Mutating a nanobody against a copper chaperone

Target, a metazoan cytochrome c oxidase copper chaperone: MGQSNEKQESSSEAQPQEGDKKLKPCCACPETKKIRDACIMENGEEACLAQINAHKDCMRKLGFKV

Starting binder, a nanobody of 119 residues: QVQLVESGGGLVQAGGTLKLSCAASGSIFSAEAMAWYRQAPGKQRELVASIIGEDLTNYADSVKGRFTISKDNAENTLYLRMNSLKPEDTAVYYCKALDFEGWGLKSYWGQGTQVTVSS

Modelled complex:
């Protein structure tokens, strides 16, 4: 009998975490996130694929499914 | 979805002050980056100021020291305080937000609010 309920709200704490971080996705990998968002604001999303992928890679190392 | 509504524009004399507001409404707003852009007549739209997270702000050189971006997360509202306004600040000002859903980033834009600075 399995429970596959993932009630994801902004206050979820059941994040997959590798390493010692208990952060929500909004707050994990703050350096790559800041770089991604700054690039997108200045240049548009299509010019920032490398920065988007760098943030995704950081998130994946922490166990997030991005 | 996210809807952005700007207000607070108008006609002001050079040296004056305005405070723009951008209210975000609709579904839960999870964007962590917001910005103000402007488009003057005959020019391309340009970034004026951005705020990423709580405190990472960036400003165009032309507005540094005169404009202040801030965000009220409890009210889902972005602000731009504009001091020492100059005629070259005349433009339509747009609010932008980034919203992240999985791998599909979405940018949301407001309708714009006109700021006119007279000599």

The site was a mostly helical surface where the target's hydrophobic Ile40 and Met41 lay among the charged Lys33, Lys34, Arg36, Asp37, Glu42 and Glu45, with a loop at Pro25 to Cys27 nearby. The nanobody met it with all three CDRs and some framework residues. Numbering is sequential along each chain and follows no antibody scheme. Every structure and binding outcome here was computed, and nothing was measured. Each step mutated the best design so far and was compared with it.

When the binder first underwent I52V, L98I and W103F, its complex was predicted to form less readily. Its Ile52 (CDR2) had rested on the target's Lys34, Asp37 and Ala38, and its Leu98 (CDR3) on Asp37, Ile40 and Met41, while Trp103 had no consistent partner. The variant could not be placed reliably, leaving the cause open.

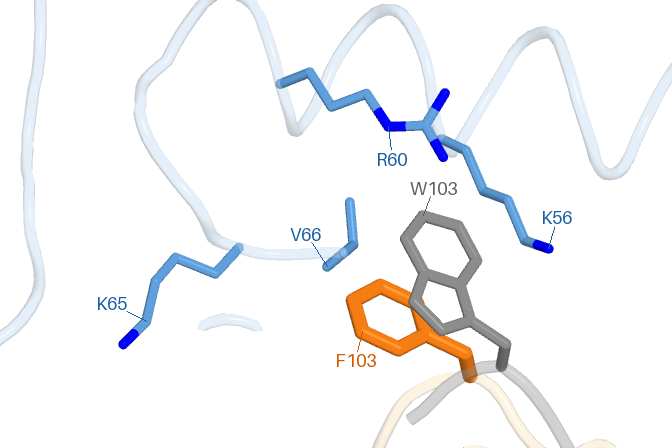
W103F near target Lys56, Arg60, Lys65 and Val66, superimposed, with the old side chain gray, the new one orange and the target's residues blue. The close-ups each come from a single predicted structure, whose polar contacts are dashed; only those that persist from model to model count as bonds in the text.

Incorporating I52A, L56V and F100I was expected to reduce affinity. The binder's Leu56 had touched target Lys34, and its Phe100 had touched Arg36 and Asp37. All three replacements were smaller and may have covered less surface, but no dependable model emerged to show this.

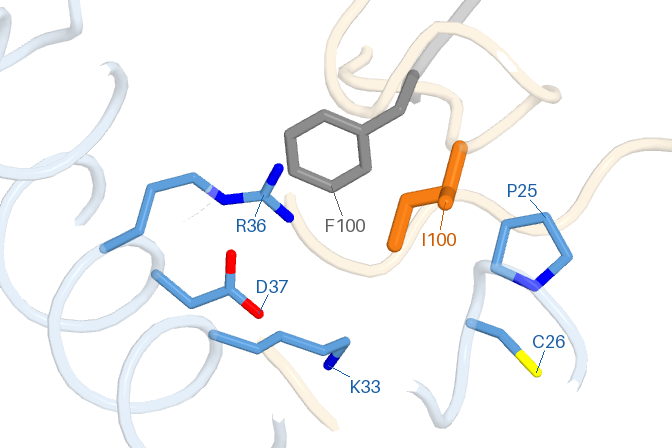
F100I beside target Pro25, Cys26, Lys33, Arg36 and Asp37.

The L98N variant showed reduced predicted binding, and its position on the target was uncertain. Asparagine is near leucine in size but polar, so it probably made a poor cover for the target's Ile40 and Met41.

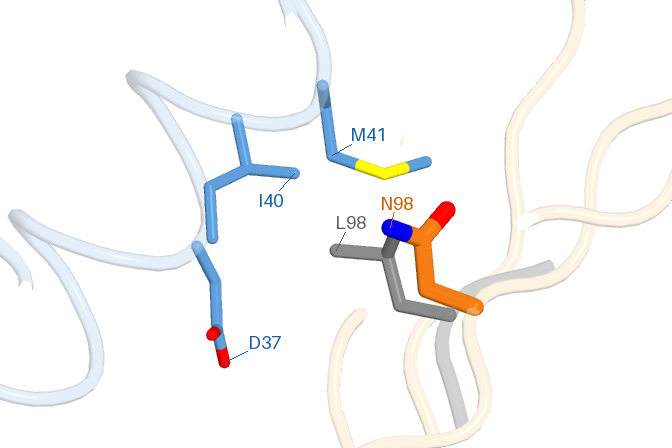
L98N beside target Asp37, Ile40 and Met41.

Predicted binding after A35T, L98A and F100I deteriorated, again without a trustworthy arrangement. The binder's Ala35 (CDR1) had lain against target Met41. Threonine could have crowded that residue, or the smaller CDR3 side chains could have left gaps.

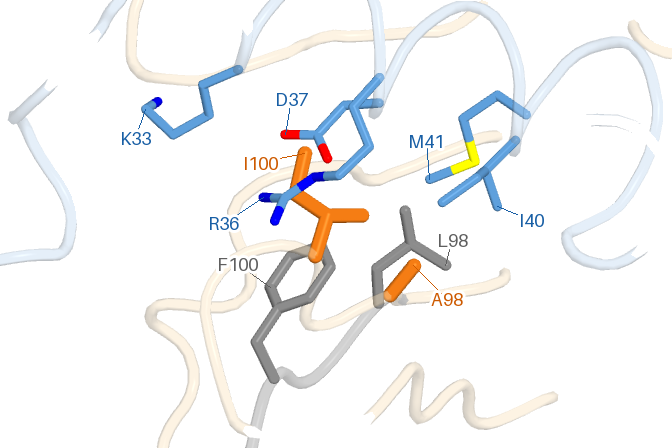
F100I and L98A, superimposed, near target Lys33, Arg36, Asp37, Ile40 and Met41.

Benchmarked against the starting design, the E32S variant ranked higher for predicted binding and was carried forward. The binder's Glu32 (CDR1) had formed a salt bridge with target Lys33 but also sat near the negative Asp37. Serine made no lasting contact, which suggests that relieving the repulsion was worth more than the bridge. CDR3 shifted too: Phe100 left the target's Arg36 and Asp37, and Leu105 reached Arg36.

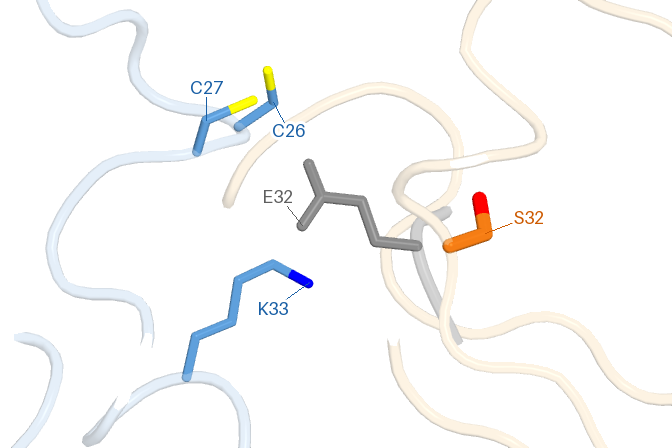
E32S beside target Cys26, Cys27 and Lys33.

Carrying L98Y and L105M, the binder was greatly impaired in modelled binding. Its Leu105 had rested on Arg36 and Ile52 of the target. Tyrosine may have been too bulky for Leu98's place, but the complex was too uncertain to separate the two mutations.

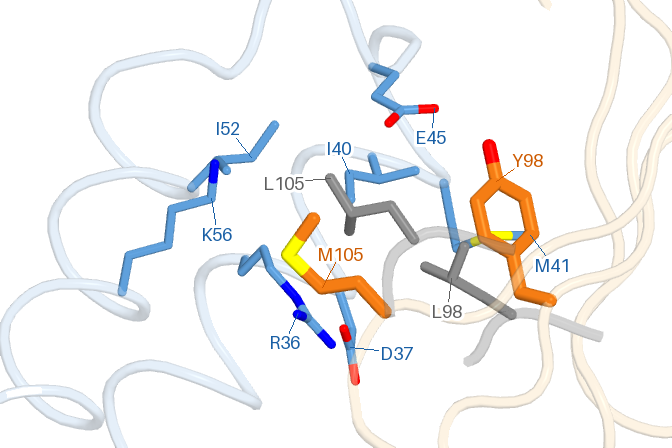
L105M and L98Y near target Arg36, Asp37, Ile40, Met41, Glu45 and Ile52.

With L98R, the complex was predicted to form far less readily, and no convincing placement was found. Although arginine might have paired with target Asp37, putting a charge over Ile40 and Met41 probably cost more. As with asparagine, the result pointed to a need for hydrophobic packing here.

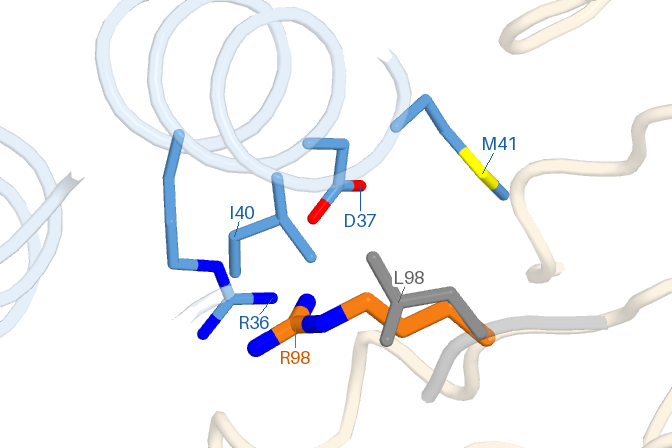
L98R, superimposed, near target Arg36, Asp37, Ile40 and Met41.

Incorporating K96W was expected to reduce affinity sharply. The binder's Lys96 (CDR3) had lain against target Met41, as lysine's flexible hydrocarbon stem allows. A rigid indole may not have fitted, though the variant gave no reliable structure to check.

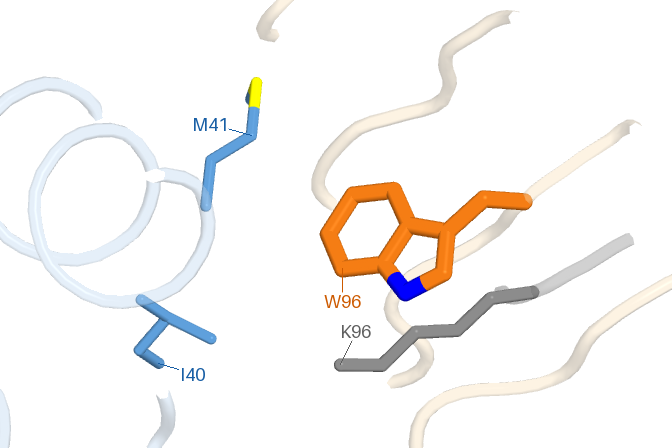
K96W beside target Ile40 and Met41.

The A31L, S50T and L56R variant showed reduced predicted binding. At binder position 31, a faint touch on target Lys33 disappeared. Thr50 kept serine's contact with Met41, and Arg56 only grazed Lys34, as leucine by then did. Placing arginine near lysine may have been unfavorable, but these small changes did not clearly explain the loss.

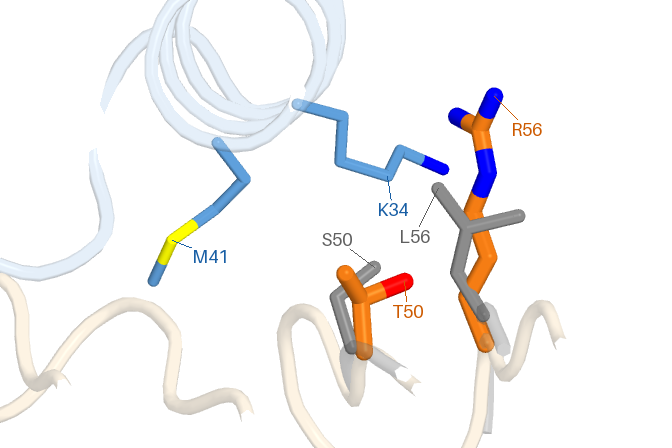
S50T and L56R beside target Lys34 and Met41.

Predicted binding after A33G and L98I deteriorated greatly, leaving the binder's placement unresolved. Its Ala33 had sat against target Asp37. Glycine removed that methyl group and may have loosened CDR1, while isoleucine moved a branch point beside Ile40 and Met41. Either could have contributed.

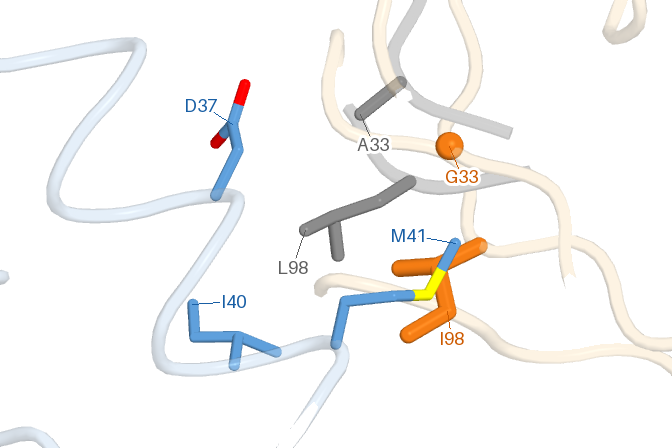
L98I and A33G beside target Asp37, Ile40 and Met41.

Against the best design so far, the A35V and L56W variant ranked far lower for predicted binding and yielded no credible complex. Tryptophan added bulk near target Lys34, and valine added it against Met41. Like the earlier threonine, valine hinted that binder position 35 had little room, though neither was tried alone.

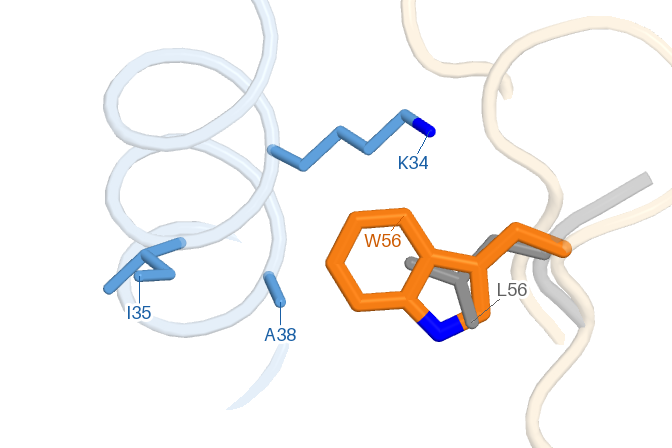
L56W, superimposed, near target Lys34, Ile35 and Ala38.

Carrying I52L and W103F, the binder improved in modelled binding and became the best design so far. Its Leu52 kept the target's Asp37 and Ala38 but lost Lys34. In the E32S design, Trp103 had lain against target Pro25, Met59, Phe64, Lys65 and Val66, with a backbone hydrogen bond to Arg36, whereas Phe103 merely brushed Pro25. Elsewhere, the binder's Ala31 gained Cys26, its Ser107 hydrogen-bonded to Glu45, and its Leu105 left Arg36. The binder may have settled into a better fit, but neither mutation could be credited alone.

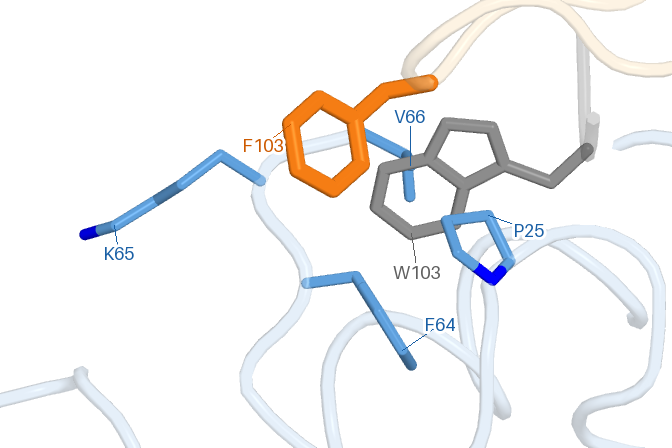
W103F, superimposed, near target Pro25, Phe64, Lys65 and Val66.

With F100V, the complex was predicted to form about as readily, and the mutation was not kept. Neither side chain held a persistent contact, so the ring was apparently dispensable by this stage. The binder's framework Leu47 picked up target Met41 without evident benefit.

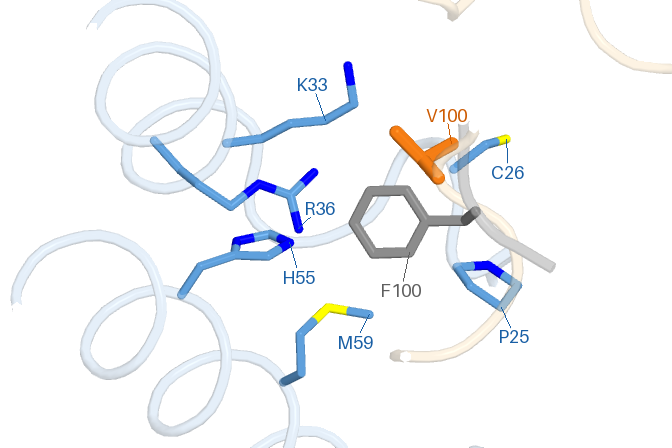
F100V near target Pro25, Cys26, Lys33 and Arg36.

Incorporating G53S, L98I and F100W left expected affinity about the same, and the previous design stood. The binder's Ser53 (CDR2), like glycine, found no regular partner. Ile98 kept all of leucine's contacts, and Trp100 reached target Pro25 and Cys26. Added contact did not by itself bring a predicted gain.

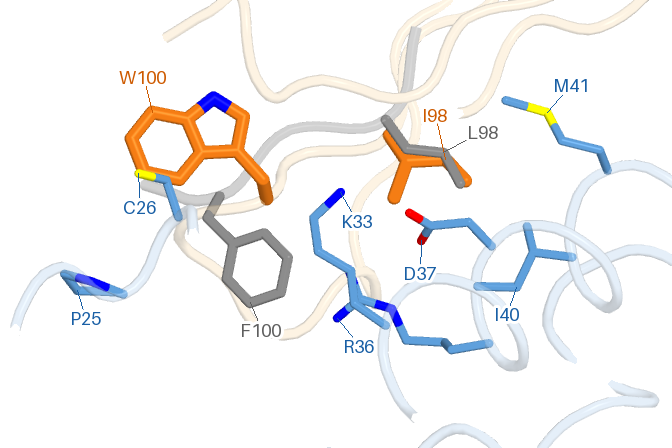
L98I and F100W near target Pro25, Cys26, Asp37, Ile40 and Met41.

The L98I, F100W and S107Q variant showed reduced predicted binding. Here the binder's Ile98 lost target Asp37, and Trp100 lay on Pro25 and Val66. Gln107 preserved serine's hydrogen bond to Glu45, and Asn58 gained one to Glu42. Poorer packing at position 98 was a possible cause, but the combination left this uncertain.

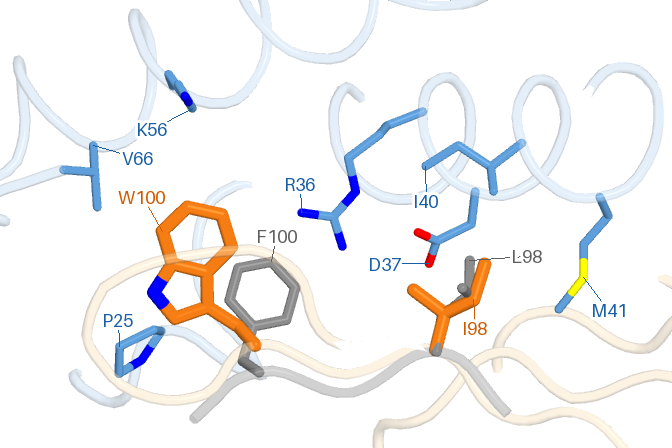
L98I and F100W near target Pro25, Asp37, Ile40, Met41 and Val66.

Predicted binding after E54D deteriorated. Neither acid at this CDR2 position engaged the target consistently, but the binder's Ala31 lost target Cys26. Any effect was probably indirect, perhaps through loop shape.

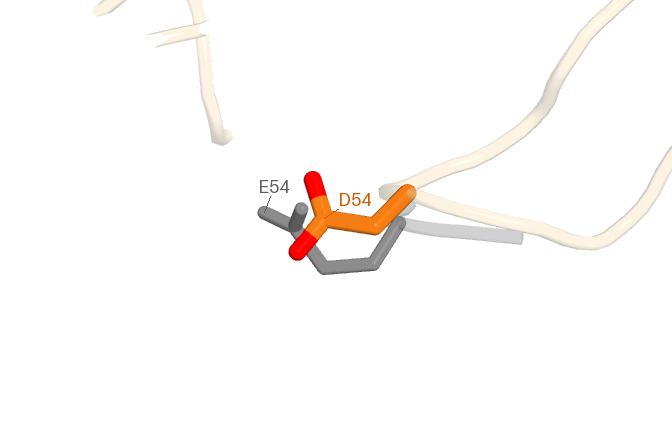
E54D, with no target residue close enough to be drawn.

Benchmarked against the best design so far, the L52I, G53S and S107Q variant ranked higher for predicted binding and was kept. The binder's restored Ile52 regained target Lys34 alongside Asp37 and Ala38, Ser53 now touched Lys34 too, and Gln107 maintained the bond to Glu45. Fuller coverage of Lys34 plausibly helped. G53S and S107Q had each appeared before without a gain, so their setting may have mattered.

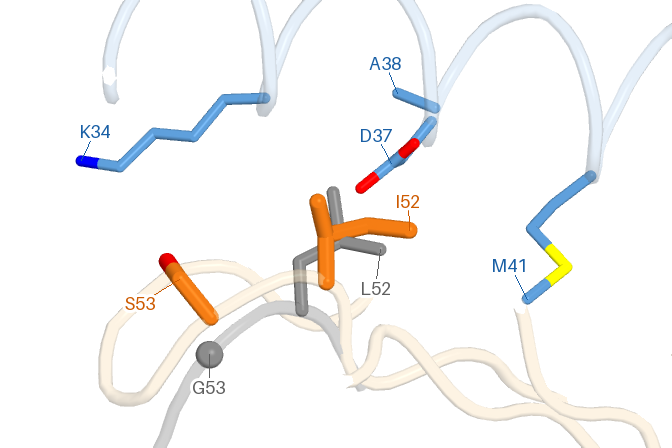
L52I and G53S beside target Lys34, Asp37, Ala38 and Met41.

That design was the overall best, differing from the start by E32S, G53S, W103F and S107Q. Its predicted binding was far better than the starting design's, and its interface was modelled with moderate confidence.

Final binder: QVQLVESGGGLVQAGGTLKLSCAASGSIFSASAMAWYRQAPGKQRELVASIISEDLTNYADSVKGRFTISKDNAENTLYLRMNSLKPEDTAVYYCKALDFEGFGLKQYWGQGTQVTVSS

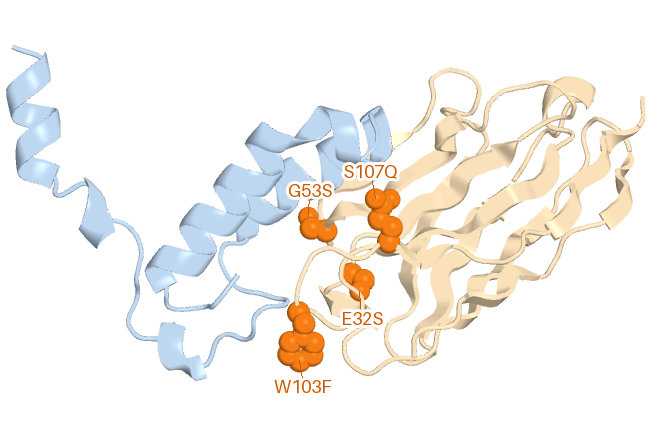
The final complex, with the target pale blue, the binder pale orange and side chains that differ from the start as orange spheres.

The predictions favored a close fit around the target's Met41, supplied by the binder's Ala35, Ser50, Lys96, Leu98 and Tyr37, which also hydrogen-bonded to the Met41 backbone. Position 98 called for an aliphatic side chain over Ile40 and Met41, with leucine the safest and isoleucine tolerated in one combination. Small Ala33 against target Asp37, and Ile52 with Ser53 over the stretch from Lys34 to Ala38, extended the fit. At the edges, the binder's Ala31 met Cys26 and Lys33, Leu47 met Glu42, Leu105 covered Ile40, Glu45 and the target's Ile52, Asp99 formed a salt bridge with Arg36 despite lying near Asp37, and a neutral hydrogen-bond donor at 107 served Glu45.

The predictions favored serine over an acid at binder position 32 and showed no benefit from a large ring at 100. They argued against polar or charged residues at 98, tryptophan at 96 and shortening Glu54. Less certainly, since these changes came only in combinations, they disfavored enlarging Ala35, shrinking Ala33 or Ile52, and replacing Leu56.